# Designing a minibinder against CutA

The site on CutA, the periplasmic divalent cation tolerance protein, poses a problem of mixed chemistry. Its helices and loops present hydrophobic side chains among acids, bases and exposed backbone groups. A binder has to cover the nonpolar surface without stranding polar groups that would otherwise bond to water.

Target sequence: MEANIIFTTVPNKEVGDQIANYLVKHKLAACVNILPTVTSIYKWKGKVQKEEELLLMIKSIKQLNVASFEAIKNIHPYDTPEIITVEINDGDPAYLNWISTIIE

Starting binder, 88 residues: LTPKEQYDRVVGMPGLRVLKALMRLARRSGSPRLRREARRINREGFRLLSEEDPDRAEMDAVFAEAEALIPEARRAVAARGLNPDDLQ

Predicted complex (target, then binder):
Amino acid sequence: MEANIIFTTVPNKEVGDQIANYLVKHKLAACVNILPTVTSIYKWKGKVQKEEELLLMIKSIKQLNVASFEAIKNIHPYDTPEIITVEINDGDPAYLNWISTIIE
Amino acid sequence: LTPKEQYDRVVGMPGLRVLKALMRLARRSGSPRLRREARRINREGFRLLSEEDPDRAEMDAVFAEAEALIPEARRAVAARGLNPDDLQ
């Protein structure tokens, strides 16, 4: 089983809490960190945009990603929310094993 | 994961879709009352979904209340010249 991190940004704490609680309760994630403030800078329709958002770091396993993406999309207020993943190449064995227990 | 294990992890997903649809429709409706009611129902749904052992009848009632408001919210969106189906 391959541990990975899902990243998604949310417009406010309430949405972040809704996503995080759903994923943990339904065993789609072992842990979710909500980082309080990120500044999102990007170009849209020819203009540079700047927005304040929160970042979710979702620790889970790759096997659950599709279900997790669906849950996030169904809660997130945006039509196409930012959702990406990063593989965890190495880590403390006890911690990585604990992440895997969400499917046990 | 077995098919059952995958299903168990997404139980309640149809209810989430209803809540999101109602929130979108209420926002586009221009109605302060529909927005207020949609927010109340959405918060109650997520409160129940976060409980360790939520009352099933309570959860069913919340999702049913959300579904009951969808037709009115769709009519309010359409009354503004917007396509209610653009939320899908």

Every structure and every effect on binding described here comes from computation, and none from experiment. Each trial makes one or two swaps in the template, meaning the best design so far. Swapped residues always belong to the binder.

## Where the binder's helices meet the target

Trial 1 makes N42→M in helix 2, and predicted binding is weaker. N42 only grazes target Q18, and the variant cannot be placed on the target with confidence. A small polar amide may suit this edge better than a longer nonpolar chain.

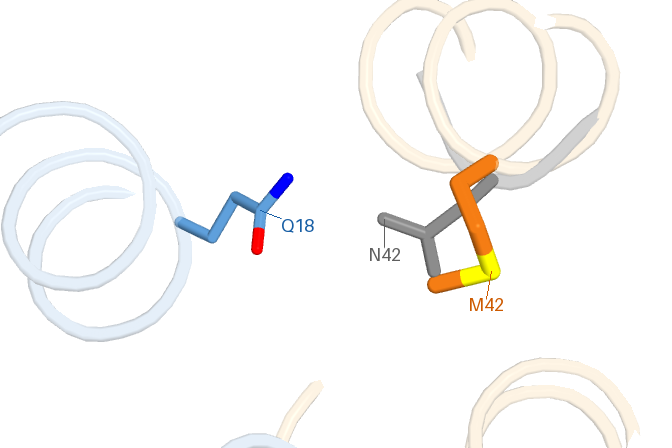
N42→M beside target Q18, overlaid on the template's pose, with the old side chain gray, the new one orange and target residues blue. Only one of the repeated predictions is pictured each time, with dashes for its possible hydrogen bonds; the description keeps to bonds found in a majority of the models.

In trial 2, V11→M in helix 1 gives a poorer predicted binder. V11 lies just within reach of target Y22 and H26. Methionine is longer and may not fit the same space, although no reliable pose emerges to show this.

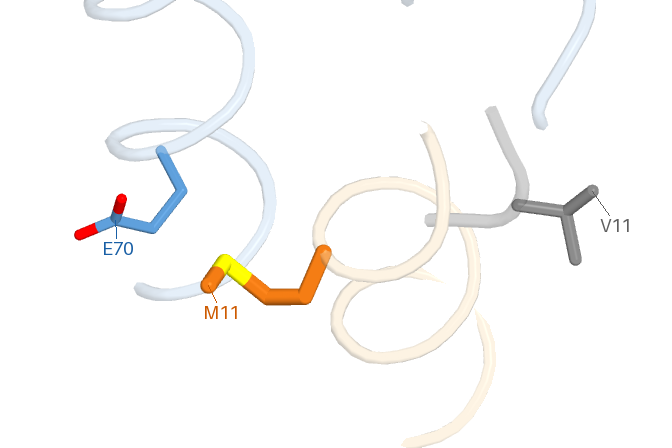
V11→M overlaid on the template's pose, with target E70.

Trial 3, L49→G in helix 2, weakens predicted binding. The backbone of L49 hydrogen-bonds to target K25, whereas the variant's placement is uncertain. Glycine could make the same bond, so the likelier costs are the lost hydrophobic side chain and a looser helix.

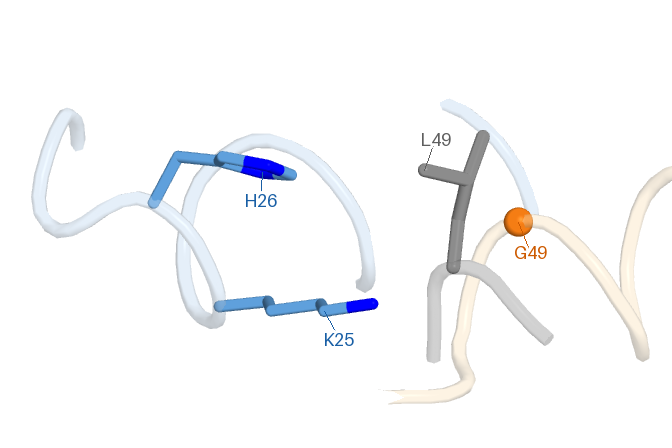
L49→G with target K25 and H26.

Trial 4 combines M13→L in helix 1 with L49→W, and the result is a poorer predicted binder. In the template, M13 rests against target A71 and N74, while L49 bonds to K25. The variant has no dependable pose. Both swaps keep hydrophobic character but alter shape, and either could be responsible.

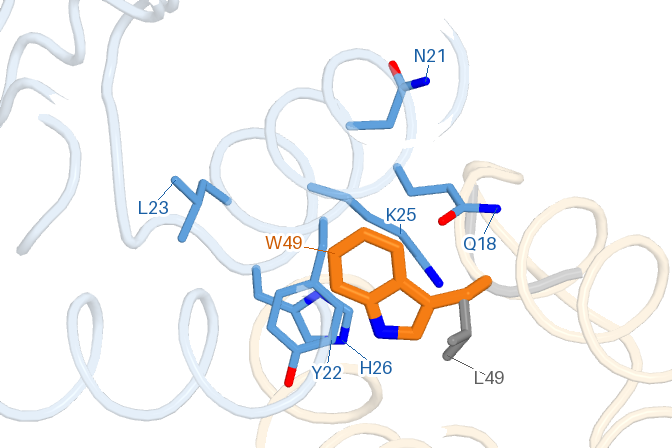
L49→W overlaid on the template's pose, near target N21, Y22, K25 and H26.

Trial 5 pairs R39→Q with F46→M, both in helix 2, and predicted binding is stronger. Position 39 has no lasting contact before or after. F46 lies against target Q18 and I75, and M46 keeps these while also reaching Y22. Binder L16 gains contact with target A71, and the backbone of L49 bonds to target H26. Flexible methionine may follow this surface better than a rigid ring, though the two swaps are not tested separately. Both enter the template.

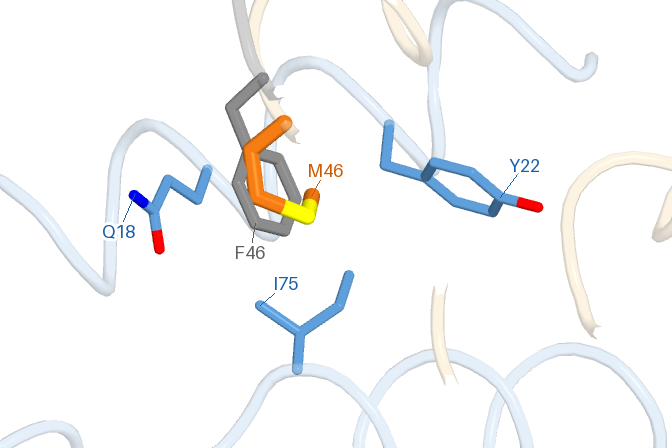
F46→M with target Q18, Y22 and I75.

## Along helix 1

With Q6→R in trial 6, predicted binding is much weaker. Q6 only brushes target Q63, and the arginine variant has no trustworthy placement. Added length and positive charge may be unwelcome here, but so light a contact hardly explains so large a loss.

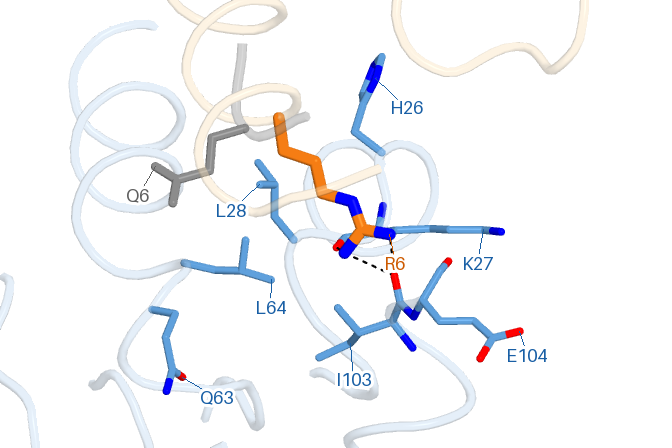
Q6→R near target K27, L28, Q63, L64 and I103.

Trial 7 makes M13→I and, in helix 2, M46→D, giving a far poorer predicted binder. M13 now lies against target E70 and A71, and M46 covers Q18, Y22 and I75. The variant's pose is unresolved. Aspartate would put a charge on largely nonpolar surface, and branched isoleucine is shorter than methionine, so both are plausible causes.

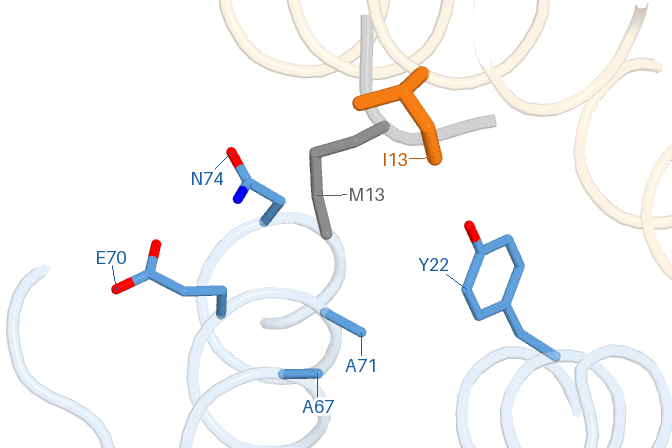
M13→I overlaid on the template's pose, near target E70, A71 and N74.

Trial 8, G15→K, yields a better predicted binder and becomes the template. Neither residue holds a contact with the target, so the interface offers no direct explanation. Lysine favors a helix much more than glycine does, and may steady the segment carrying M13 and L16.

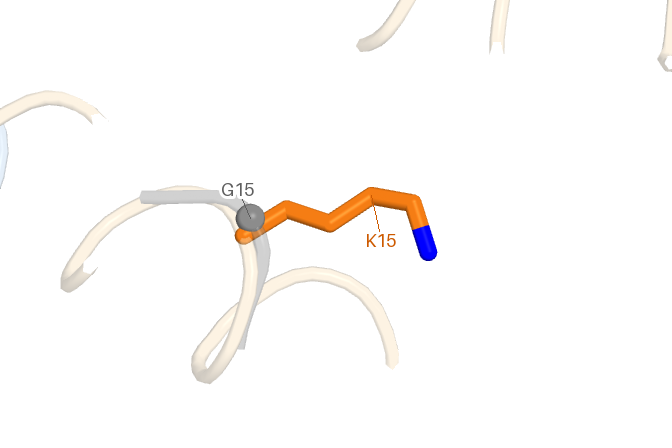
G15→K, with no target residue close enough to draw.

Predicted binding is weaker with R17→L in trial 9. Both side chains make only glancing contact with target N74. Leucine gains no new packing, and it gives up a charge that may suit this exposed position near target E70.

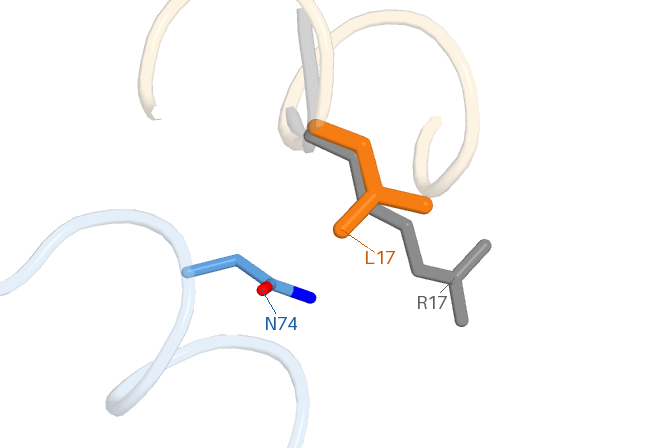
R17→L beside target N74.

## Around the binder's loops and helix ends

Trial 10 makes L49→F, and predicted binding is far weaker. In the current template, L49 sits against target Y22 and bonds through its backbone to H26. With phenylalanine, the complex cannot be modelled confidently. Since glycine also fares poorly, the position seems to need a side chain of about leucine's size and shape.

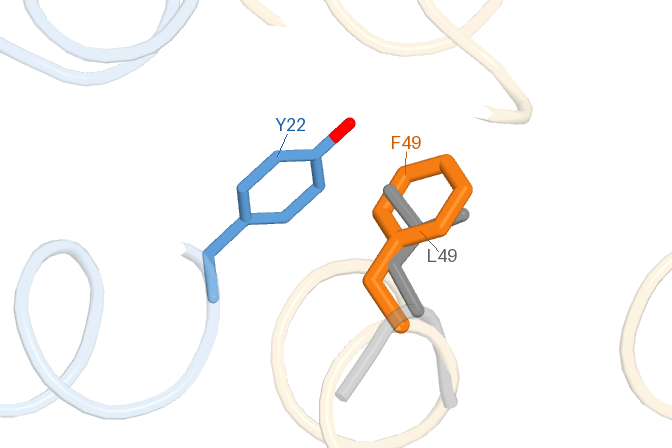
L49→F beside target Y22.

Trial 11, E52→R in a loop, leaves predicted binding about the same, and the template stays. Either residue just skims target K25. Elsewhere, binder R9 loses its packing with target I103, and binder V10 with target A67. Tolerance of a charge reversal suggests that E52 contributes little.

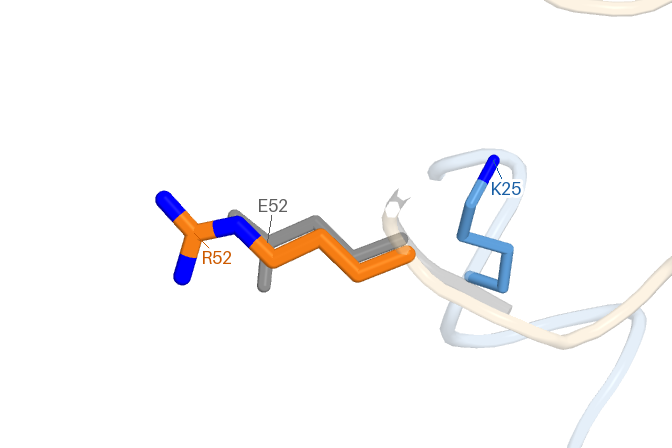
E52→R beside target K25.

Trial 12 combines L1→M and E52→H, both in loops, with no appreciable change in predicted binding. L1 touches target L64 and I103, whereas M1 keeps only L64. H52 stays at the fringe of K25. Both positions appear permissive, and neither swap is kept.

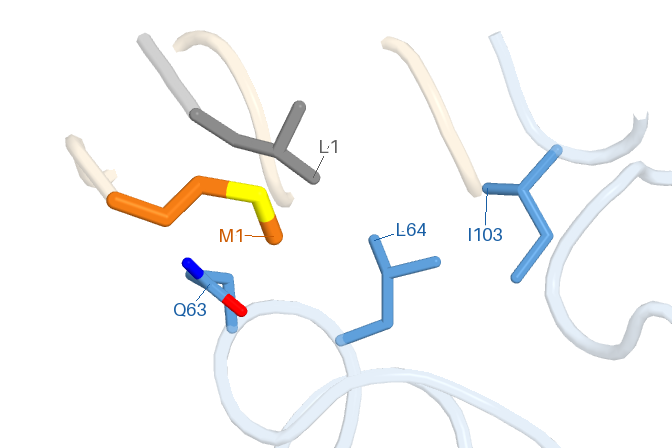
L1→M with target Q63, L64 and I103.

In trial 13, Y7→E in helix 1 strengthens predicted binding and joins the template. Position 7 has no persistent contact in either form. Binder R9 trades packing against target I103 for a hydrogen bond to its backbone, and V10 loses contact with target A67. The effect is presumably indirect: glutamate near the start of a helix complements the helix dipole.

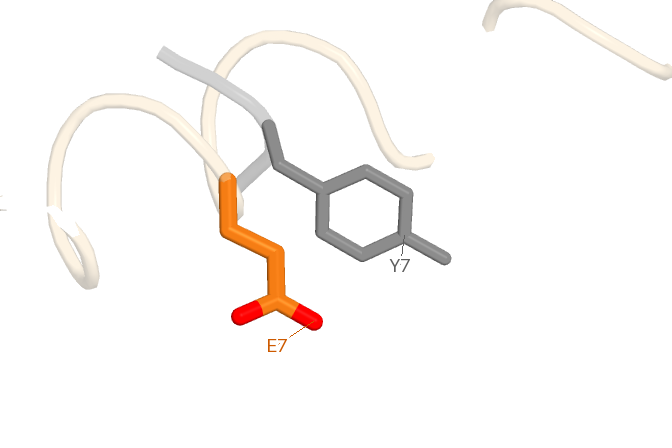
Y7→E, with no target residue near enough to show.

## The surface around target Y22 and I75

Trial 14 introduces M13→F and L49→Y, producing a much poorer predicted binder. The template has M13 against target E70 and A71, and L49 against Y22 with its backbone bond to H26. The variant finds no convincing pose. The result agrees with the earlier aromatic swaps at 49, but cannot tell us what F13 would do alone.

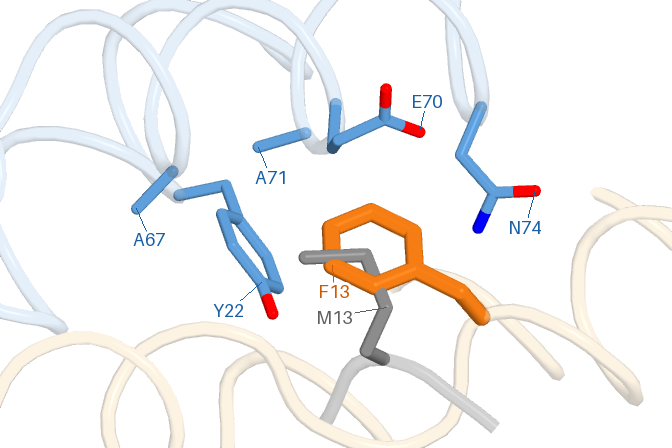
M13→F near target Y22, E70, A71 and N74.

Predicted binding is far weaker in trial 15, with M46→R. Methionine covers target Q18, Y22 and I75, while the arginine variant cannot be reliably positioned. Burying a charge here would probably cost hydration without supplying an acidic partner. The aspartate in trial 7 is consistent with a need for a nonpolar side chain.

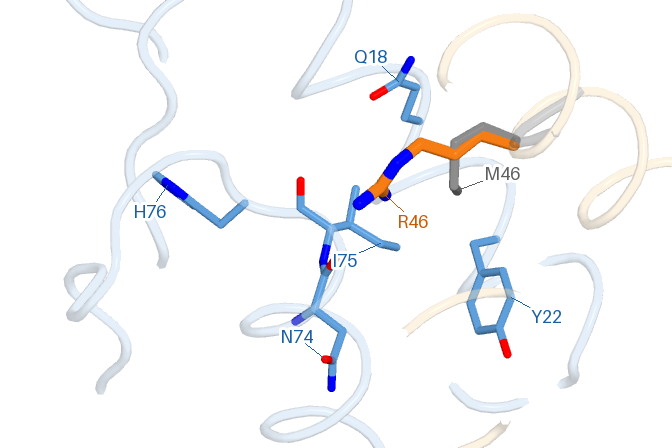
M46→R overlaid on the template's pose, near target Q18, Y22 and I75.

Trial 16, N42→H, is a poorer predicted binder. Histidine keeps asparagine's faint contact with target Q18 and also grazes I75, so extra reach brings no benefit. Both methionine and histidine are larger than asparagine, which suggests that a compact residue suits this edge.

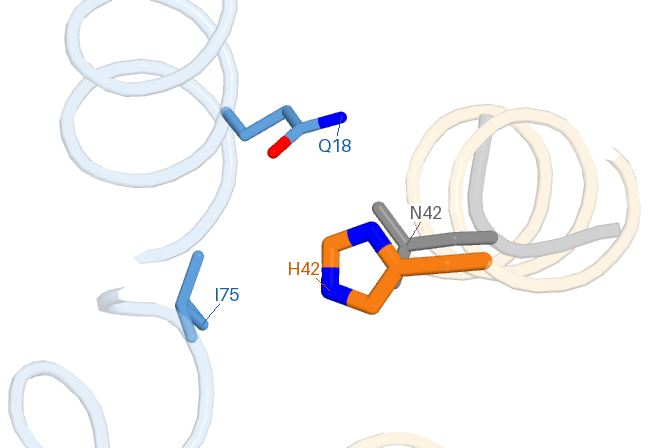
N42→H with target Q18 and I75.

## Helix 1 and the binder's tail

Trial 17 makes P14→L in helix 1, and predicted binding is much stronger. Neither side chain has a sustained target contact. However, binder L1 and E5 now lie against target K27, and binder D8 forms a salt bridge with target K25, while R9 loses its bond to the I103 backbone. Proline lacks the amide hydrogen that a regular helix needs, so replacing it plausibly lets the start of helix 1 settle differently. L14 enters the template.

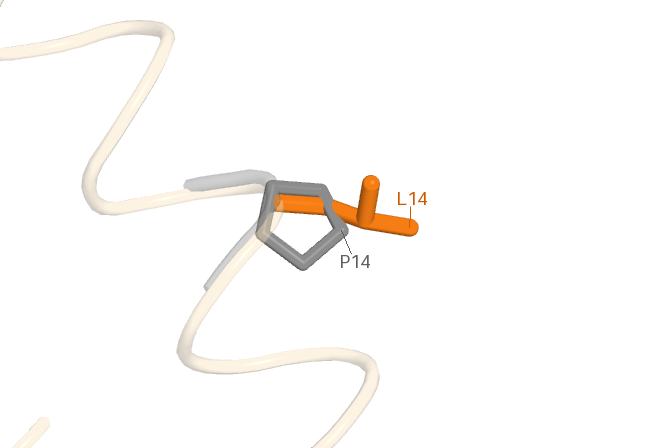
P14→L, with no target residue within drawing distance.

Trial 18, L16→R, gives a far poorer predicted binder. L16 nestles among target Y22, A71, N74 and I75, and no credible pose is found with arginine. This mostly nonpolar hollow probably cannot accommodate a long, charged side chain.

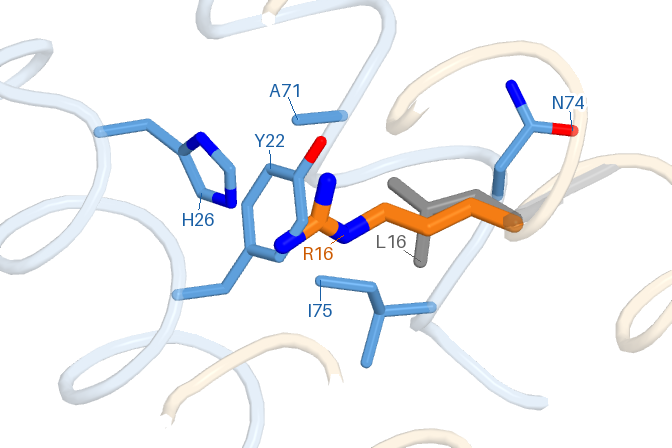
L16→R overlaid on the template's pose, among target Y22, H26, A71, N74 and I75.

With L87→V in the tail, trial 19 leaves predicted binding essentially unchanged. L87 has a marginal contact with target D79, and the shorter valine holds none. That contact seems dispensable, and the template keeps leucine.

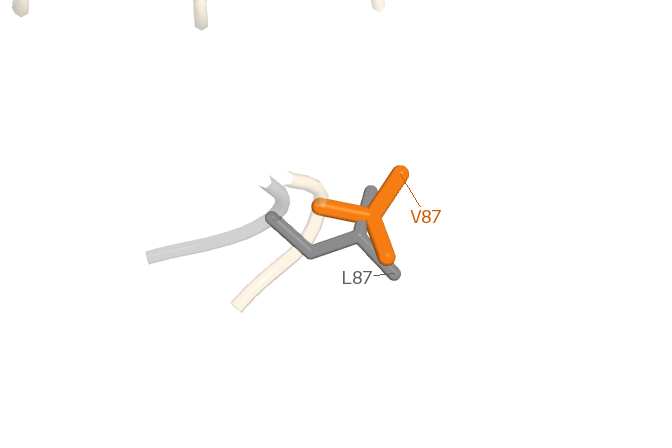
L87→V, with no target residue close enough to appear.

## What CutA asks of a binder

The best design is the template from trial 17, carrying Y7→E, P14→L, G15→K, R39→Q and F46→M. It is a much better predicted binder than the starting design, and its interface is modelled with confidence.

Its sequence: LTPKEQEDRVVGMLKLRVLKALMRLARRSGSPRLRREAQRINREGMRLLSEEDPDRAEMDAVFAEAEALIPEARRAVAARGLNPDDLQ

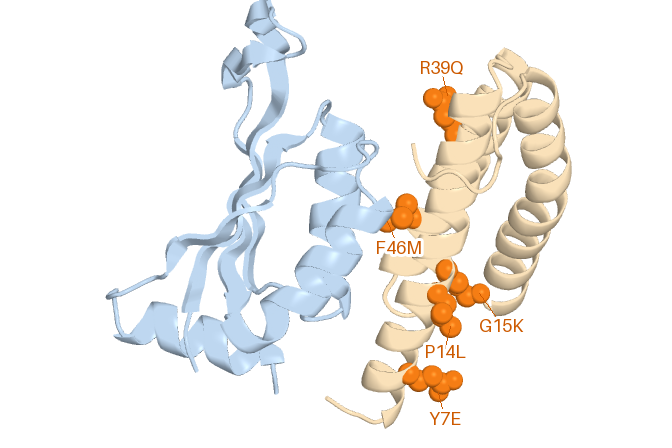
The final complex, with the target pale blue, the binder pale orange and side chains that differ from the start as orange spheres.

The predictions favor a nonpolar center over target Y22, A71 and I75, made from leucine at binder 16, methionine at 46 and leucine at 49. M13 borders it at target E70 and A71. Every variant replacing M13 is a poorer predicted binder, but each also carries a second swap.

Around this center, the modelled interface pairs opposite charges. Binder E5 meets target K27, D8 meets K25, R17 meets E70, R24 and R27 meet D79, and R43 meets E14. The target's backbone takes hydrogen bonds from binder R9 at H26 and K27, from K20 at K73, H76 and Y78, and from S50 at Y22. Of these binder positions, only 17 is tested by a swap.

The predictions also favor helix-friendly residues at 7, 14 and 15, even without direct contact, while positions 1, 52 and 87 tolerate the swaps tried. They argue against charge at 16 or 46, glycine or aromatic rings at 49, leucine at 17, and larger side chains at 6, 11 and 42.